Shaping a nanobody against a carboxymuconolactone decarboxylase-like protein

The target is a carboxymuconolactone decarboxylase-like domain-containing protein from Limosilactobacillus fermentum: MRDRSFLTVTALITKGAFEQLPYHMQTAKANGITKEEIAEMITQLAFYVGWPNAWSAFNIAKEVWGD

The starting binder is a nanobody: QVQLQESGGGLVQAGGSLRLSCAASGRTSGILLVGWFRQAPGKEREFVAAIRWSGSDTNYADSVKGRFTISRDNAKNTVYLQMNSLKPEDTAVYYCAAIWLGAGEPLQSYWGQGTQVTVSS

Predicted starting complex, target first:
């Protein structure tokens, strides 16, 4: 479940599917992915998929993990 | 929290060079990465370059590859953007931004206030 959530979120960020991203991030959080883990994933992705998509993803993550 | 302050902007002739600085203060140990963005009048803000705060990873927009270099001096908590071979199309307000996560804190992002770069033909 956790590994599938990482893969799904990564794919959505890469293709820029930001309308679907909040739902799948909420699922990732429910599956135990922490804000530290998602922040590190997005930071890593910034250098491969480009910052514009990573930046959009980070703003969505701020809301989902914003408590 | 983190404060970011840009400096080094100005007027320069096409073909010239400038170096921008982004000085970070506050809880800088939480910074994950720093990026430069720019915004020309009437246009959306666009990505220029990014650097990992603790490491050597960098990424550049295609429009600046080979001309701009992002670097970091962690002793001074400062990120630099060396801009060479400047073109009138590079005219914009340049902003630095940081992605940040401190222990026990929410995810945060921070922006500087911007520095104007004007490239004359």
């Amino acid at each position: 479940m956790r590994d599938r959530s990482f893969l799904t979120v990564t794919a959505l960020i890469t293709k820029g599917a930001f309308e679907q991203l909040p739902y799948h991030m909420q699922t990732a959080k429910a599956n135990g992915i922490t804000k530290e883990e998602i922040a590190e994933m997005i930071t890593q992705l910034a250098f491969y998929v480009g910052w514009p998509n990573a930046w959009s993803a980070f703003n969505i993550a701020k809301e989902v993990w914003g408590d | 929290q983190v404060q970011l302050q840009e400096s080094g902007g100005g007027l320069v002739q096409a073909g010239g060079s400038l170096r921008l600085s982004c000085a970070a203060s506050g809880r800088t140990s939480g910074i994950l990465l720093v990026g430069w963005f720019r915004q020309a009048p009437g246009k959306e803000r666009e990505f220029v370059a990014a650097i990992r705060w603790s490491g050597s990873d960098t990424n550049y927009a295609d429009s600046v590859k080979g001309r701009f270099t992002i670097s970091r001096d962690n002793a001074k908590n400062t990120v630099y953007l060396q801009m060479n071979s400047l073109k009138p199309e590079d005219t914009a307000v340049y902003y630095c931004a940081a992605i940040w996560l401190g222990a026990g804190e929410p995810l945060q992002s921070y922006w500087g206030q911007g520095t104007q770069v004007t490239v004359s033909s």

The site is largely helical. It offers the target's aromatic Phe47, Trp51, Trp55 and Phe58, along with polar residues such as Lys35, Thr43, Gln44 and Lys62. Numbering runs sequentially along each chain and follows no antibody scheme. Every structure here, and every gain, loss or tie, is computed rather than measured.

Each step makes substitutions in the parent sequence, the best nanobody so far, and is compared with it. The residues they contact belong to the target.

Problem: Does Asp57Asn, in CDR2, reduce predicted binding to the target?

Solution: No, predicted binding holds. Aspartate and asparagine are similar in shape, and each rests against the target's Phe47, so the negative charge seems to matter little. The parent sequence keeps Asp57.

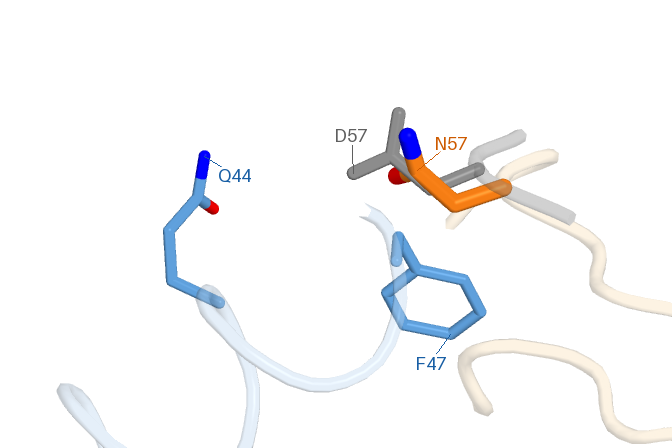
Asp57Asn near the target's Gln44 and Phe47, with the old side chain in gray, the new one in orange and target residues in blue. Dashes in these pictures mark polar contacts in a single prediction; the text goes by what most predictions agree on, which may be fewer bonds.

Problem: Will the target be bound less tightly after Ile51Gln in CDR2 and Ser109Gly in CDR3?

Solution: No, about equally tightly in the model. Binder position 51 only grazes the target's Phe47 either way. Ser109 lies against Trp55 and hydrogen-bonds to Lys62, whereas glycine merely brushes Phe58 and Lys62. That hydrogen bond appears dispensable in this setting. Neither substitution is kept.

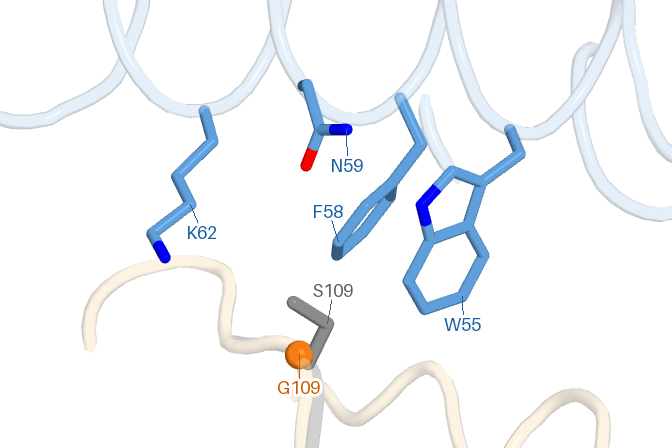
Ser109Gly beside the target's Trp55, Phe58, Asn59 and Lys62.

Problem: Do Ile99Glu and Leu107Phe, both in CDR3, make this nanobody a better binder?

Solution: No, it is predicted to be little different. Glu99 keeps isoleucine's contacts with the target's Trp55 and Phe58, reaches Trp51 and forms a salt bridge with Lys62. Phe107 adds Ala39 to leucine's contacts with Lys35, Phe58, Ala61 and Lys62. The cost of placing a charge among aromatic rings may offset these gains. The parent sequence stands.

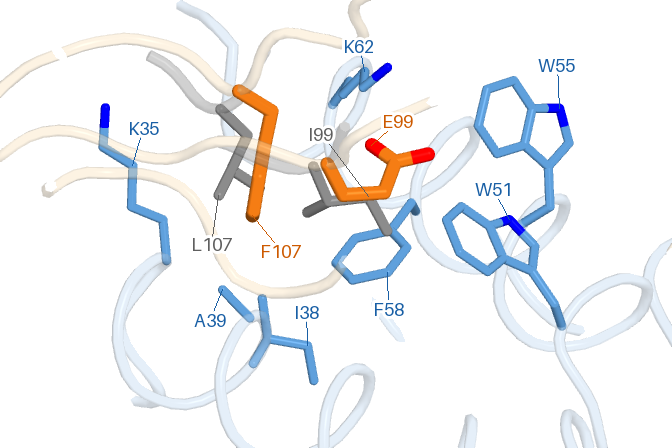
Ile99Glu and Leu107Phe with target residues including Lys35, Ala39, Trp51, Trp55, Phe58 and Lys62.

Problem: Do Pro106Trp and Leu107Tyr, in CDR3, reduce predicted binding?

Solution: Yes, they reduce it. In the parent sequence, Pro106 skims the target's Lys35 and Leu107 nestles against Lys35, Phe58, Ala61 and Lys62. The variant cannot be placed reliably, so its contacts are unknown. Adjacent bulky rings, or the loss of proline's rigidity, might disturb the loop. Both are dropped.

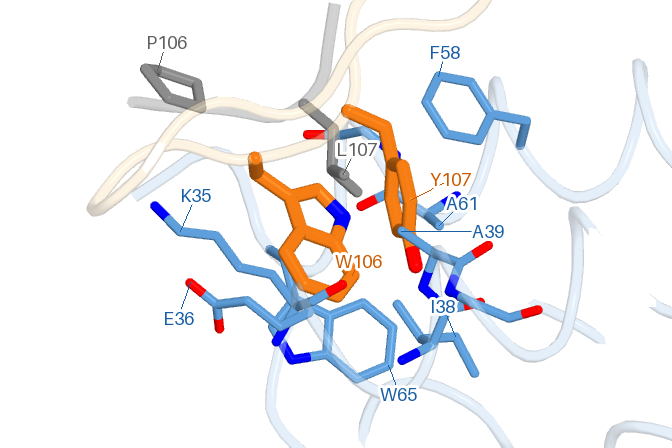
Pro106Trp and Leu107Tyr laid onto the earlier design's pose, near target residues including Lys35, Phe58, Ala61 and Lys62.

Problem: Will the target be bound less tightly after Ile99Met and Glu105Gly in CDR3?

Solution: No, far more tightly, by prediction. Met99 retains the target's Trp55 and Phe58 and extends to Trp51 and Ala54. A flexible, uncharged chain plausibly suits this aromatic surface. Position 105 hydrogen-bonds to Lys35 through its backbone, which glycine still does.

Elsewhere, the binder's Leu32 meets Phe58, the binder's Asn59 hydrogen-bonds to the backbone of Trp51, and Ser109 bonds to the target's own Asn59. The credit cannot be divided between the substitutions, and both enter the parent sequence.

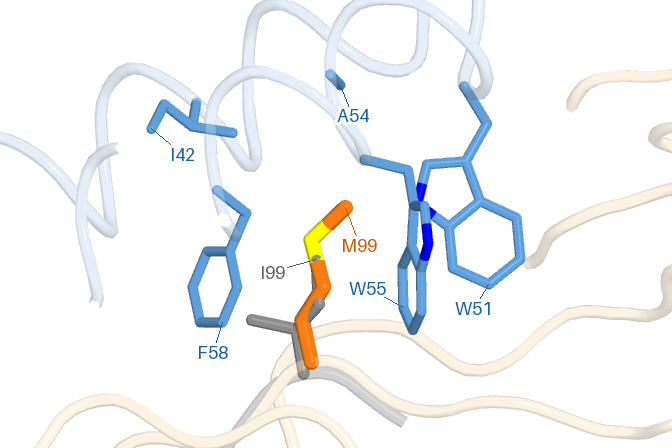
Ile99Met among the target's Ile42, Trp51, Ala54, Trp55 and Phe58.

Problem: Do Pro106His and Ser109Pro, in CDR3, make this a better binder?

Solution: No, a worse one in the model. His106 gains a hydrogen bond to the target's Asp67, where proline only grazed Lys35. Pro109 lies against Trp55, Phe58 and Lys62 but lacks the hydroxyl that bonded to Asn59 and Lys62. The binder's Leu32 also leaves Phe58, and its Leu101 leaves Lys35. Moving a proline may reshape the loop. Neither is kept.

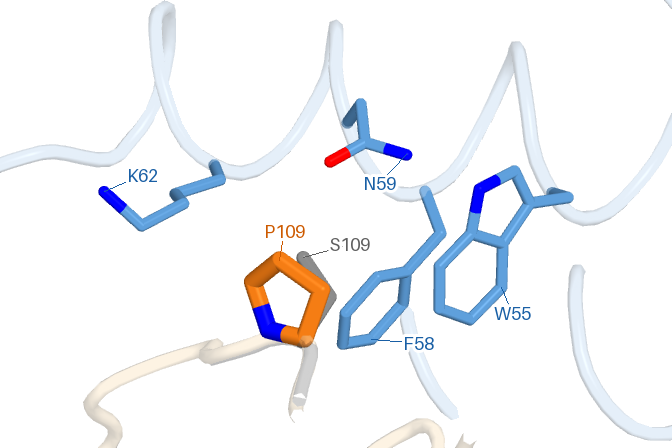
Ser109Pro beside the target's Trp55, Phe58, Asn59 and Lys62.

Problem: Do Arg52Ser in CDR2 and Leu107Phe in CDR3 reduce predicted binding?

Solution: Yes, sharply. Ser52 still touches the target's Phe47 but loses arginine's hydrogen bond to Gln44. Phe107 spreads onto Lys35, Ile38, Ala39 and Trp65, while the binder's Leu32 loses Phe58 and Ser109 loses its bond to the target's Asn59. Leu107Phe was earlier part of a neutral pair, so suspicion falls on losing arginine, though the parent sequence has changed since. Both are discarded.

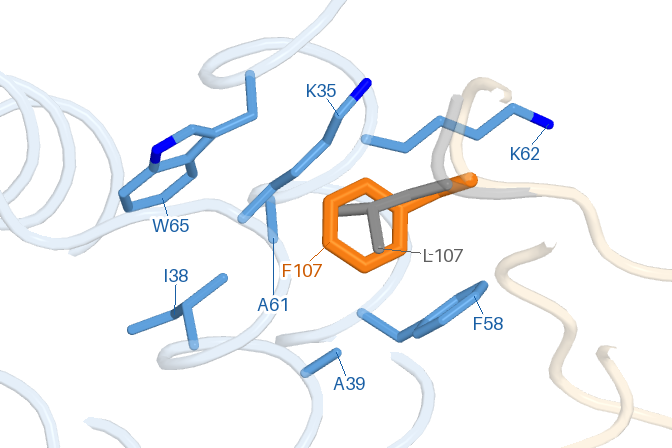
Leu107Phe with the target's Lys35, Ile38, Ala39, Phe58, Ala61, Lys62 and Trp65.

Problem: Will the target be bound less tightly after Ser109Trp in CDR3?

Solution: Yes, less tightly, as modelled. Tryptophan contacts the target's Trp51, Trp55 and Phe58 but gives up serine's hydrogen bonds to Asn59 and Lys62. The binder's Met99 and Gln108 gain contacts, while its Leu32, Phe47 and Asn59 lose some, suggesting that the large ring shifts the whole interface. Ser109 stays.

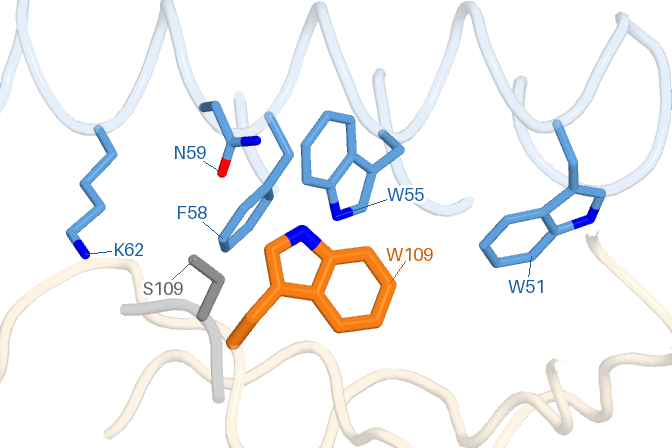
Ser109Trp with the target's Trp51, Trp55, Phe58, Asn59 and Lys62.

Problem: Do Leu33Gln in CDR1 and Gln108Glu in CDR3 make this a better binder?

Solution: Yes, they are predicted to. Gln33 preserves leucine's packing against the target's Thr43, Phe47 and Trp51, and its amide adds hydrogen bonds to Thr43 and Trp51. Position 108 remains at the fringe of Phe58 and Lys62, although a negative charge near that lysine could help. Either may be responsible, and both join the parent sequence.

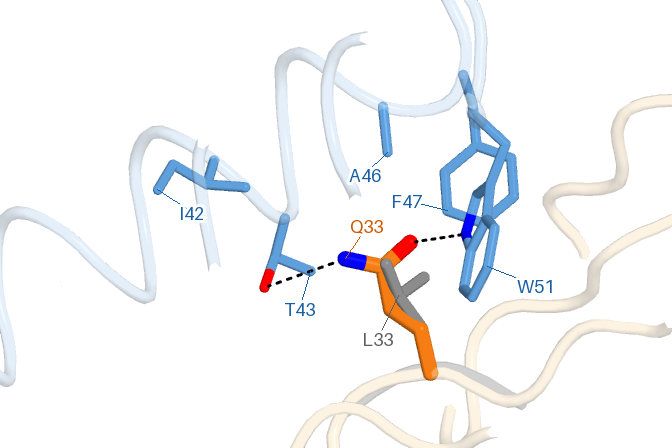
Leu33Gln among the target's Ile42, Thr43, Ala46, Phe47 and Trp51.

Problem: Does Ser109Leu, in CDR3, reduce predicted binding?

Solution: Yes, greatly. Leucine packs against the target's Trp55, Phe58 and Asn59 but cannot make serine's hydrogen bonds to Asn59 and Lys62. The binder's Glu108 gains a salt bridge with Lys62, while Gln33 loses its bond to Thr43. Since glycine was tolerated earlier, added bulk may matter more than the missing hydroxyl. Ser109 stays.

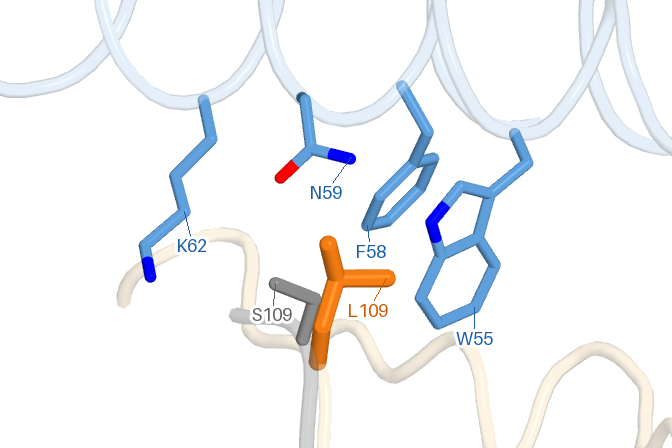
Ser109Leu beside the target's Trp55, Phe58, Asn59 and Lys62.

Problem: Will the target be bound less tightly after Met99Glu and Glu108Tyr in CDR3?

Solution: Yes, far less tightly, by prediction. Met99 had contacted the target's Trp51, Ala54, Trp55 and Phe58, with Glu108 at the interface's edge, but the variant has no dependable modelled placement. Exchanging methionine's nonpolar packing for a charge could be costly. Still, Glu99 was tolerated in an earlier pair, and Tyr108 may share the blame. Neither is kept.

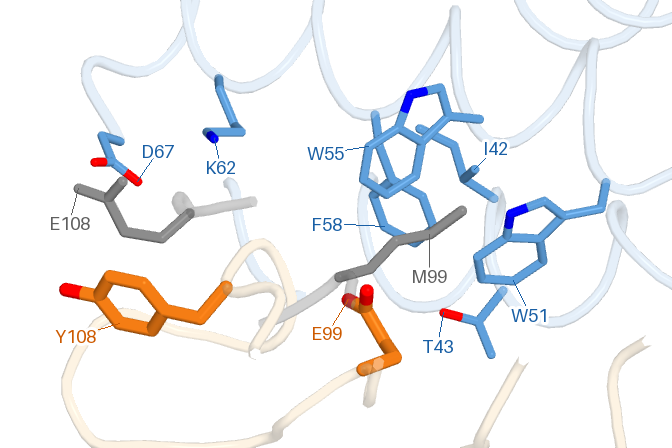
Met99Glu and Glu108Tyr with target residues including Trp51, Trp55, Phe58 and Lys62.

Problem: Do Arg52Thr in CDR2 and Tyr110Ile in CDR3 make this a better binder?

Solution: No, a worse one is predicted. Arginine lies along the target's Thr43 and Phe47, whereas the shorter threonine reaches only Phe47. The binder's Gln33 shifts its hydrogen bond to Thr43's backbone, and Ser109 loses Phe58. Position 110 hardly meets Trp55 either way, making the loss of arginine the likelier cause. The parent sequence stands.

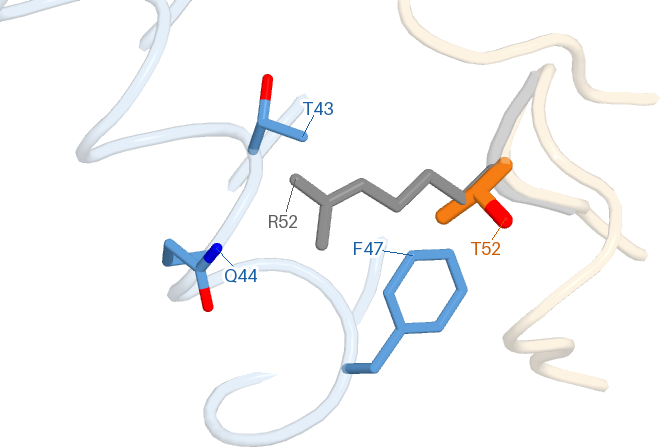
Arg52Thr beside the target's Thr43, Gln44 and Phe47.

Problem: Does Gln33Ile, in CDR1, reduce predicted binding?

Solution: No, it increases it. Isoleucine keeps the packing against the target's Thr43, Phe47 and Trp51 while giving up glutamine's hydrogen bonds. The binder's Met99 also loses Ala54, and Ser109 loses Phe58, so the contacts alone do not explain the gain. Perhaps isoleucine's branched shape fits well without the cost of taking an amide out of water. Ile33 enters the parent sequence.

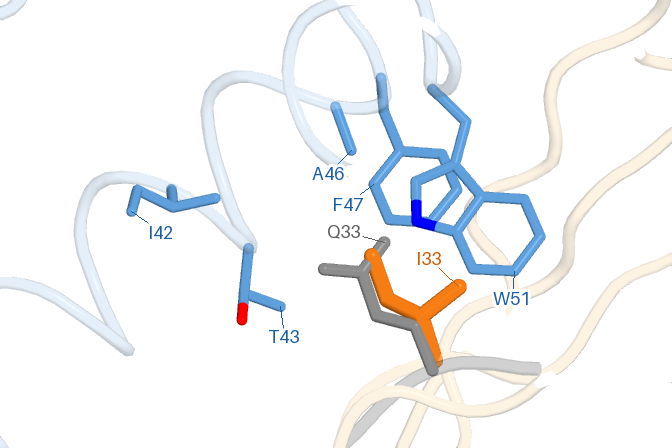
Gln33Ile among the target's Ile42, Thr43, Ala46, Phe47 and Trp51.

Problem: Will the target be bound less tightly after Tyr110Met in CDR3?

Solution: No, about equally tightly in the model. Both side chains only skim the target's Trp55, which fits a peripheral role. The binder's Arg52 gains a salt bridge with Glu40 and Ser109 regains Phe58, without evident benefit. Tyr110 stays.

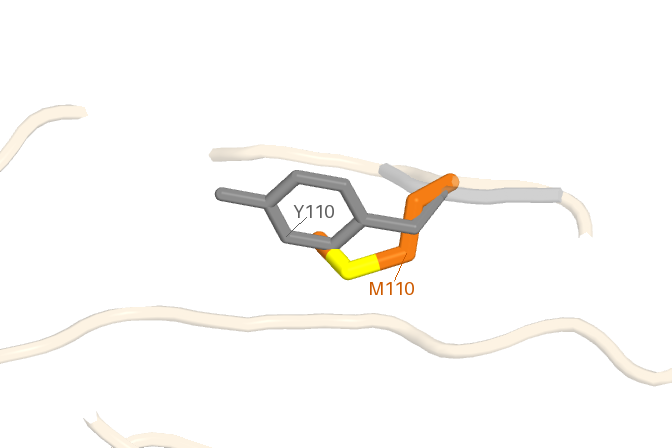
Tyr110Met, with no target residue close enough to be drawn.

Problem: Does Val34Ile, in CDR1, make this a better binder?

Solution: No, it is predicted to be much the same. Valine and isoleucine both make only glancing contact with the target's Trp51, so the extra carbon seems to add little. Val34 stays.

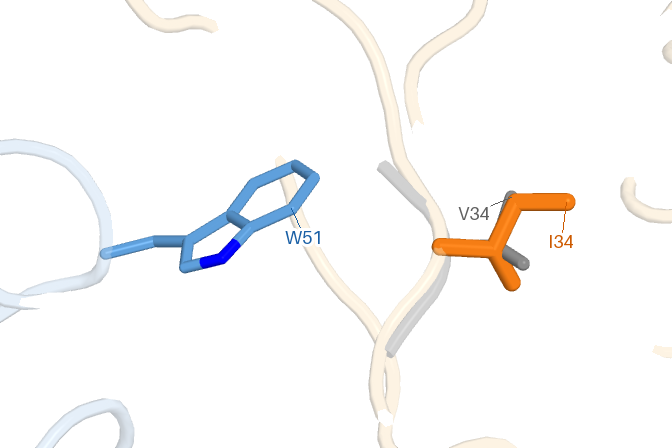
Val34Ile near the target's Trp51.

Problem: Do Leu32Gly in CDR1 and Arg52Lys in CDR2 reduce predicted binding?

Solution: Yes, by a wide margin. Leu32 rests on the target's Phe58, whereas glycine makes no stable contact. Lys52 keeps the positive charge and touches Phe47, but loses arginine's contact with Thr43 and hydrogen bond to Gln44. Either loss could matter, and neither substitution is kept.

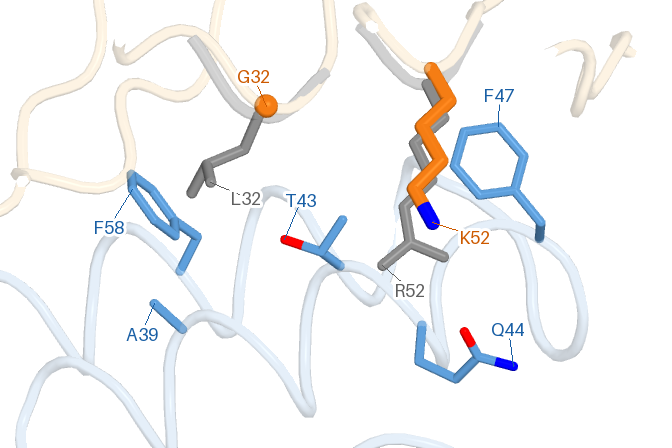
Leu32Gly and Arg52Lys with the target's Ala39, Thr43, Gln44, Phe47 and Phe58.

The best design carries Leu33Ile, Ile99Met, Glu105Gly and Gln108Glu. It has a confidently modelled interface and is predicted to bind far better than the starting nanobody: QVQLQESGGGLVQAGGSLRLSCAASGRTSGILIVGWFRQAPGKEREFVAAIRWSGSDTNYADSVKGRFTISRDNAKNTVYLQMNSLKPEDTAVYYCAAMWLGAGGPLESYWGQGTQVTVSS

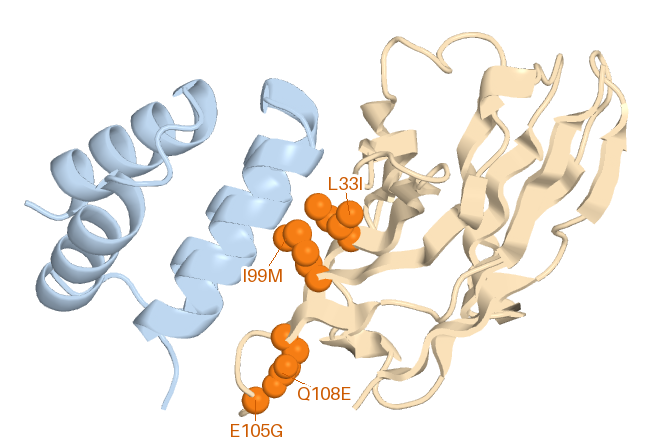
The final complex, with the target in pale blue, the binder in pale orange and side chains that differ from the start as orange spheres.

For this target, the predictions favor nonpolar cover over its aromatic residues. The binder's Ile33 meets Thr43, Phe47 and Trp51, its flexible Met99 spans Trp51, Trp55 and Phe58, and its Leu32 and Leu107 also lean on Phe58. The framework's Phe37, Phe47 and Trp111 add packing around the target's tryptophans.

On the polar side, they favor a small residue at binder position 109, with serine bonding to the target's Asn59 and Lys62. Glycine suffices at 105, where the backbone holds Lys35. Arginine at 52 reaches Thr43, Gln44 and Phe47, and every variant replacing it fares worse, although each carries a second substitution.

The predictions argue against bulk at 109 and, less certainly, against replacing Pro106 with a large aromatic residue or stripping away Leu32. The substitutions tried at binder positions 34, 51, 57 and 110 offer little, and extra contacts alone are no assurance of tighter predicted binding.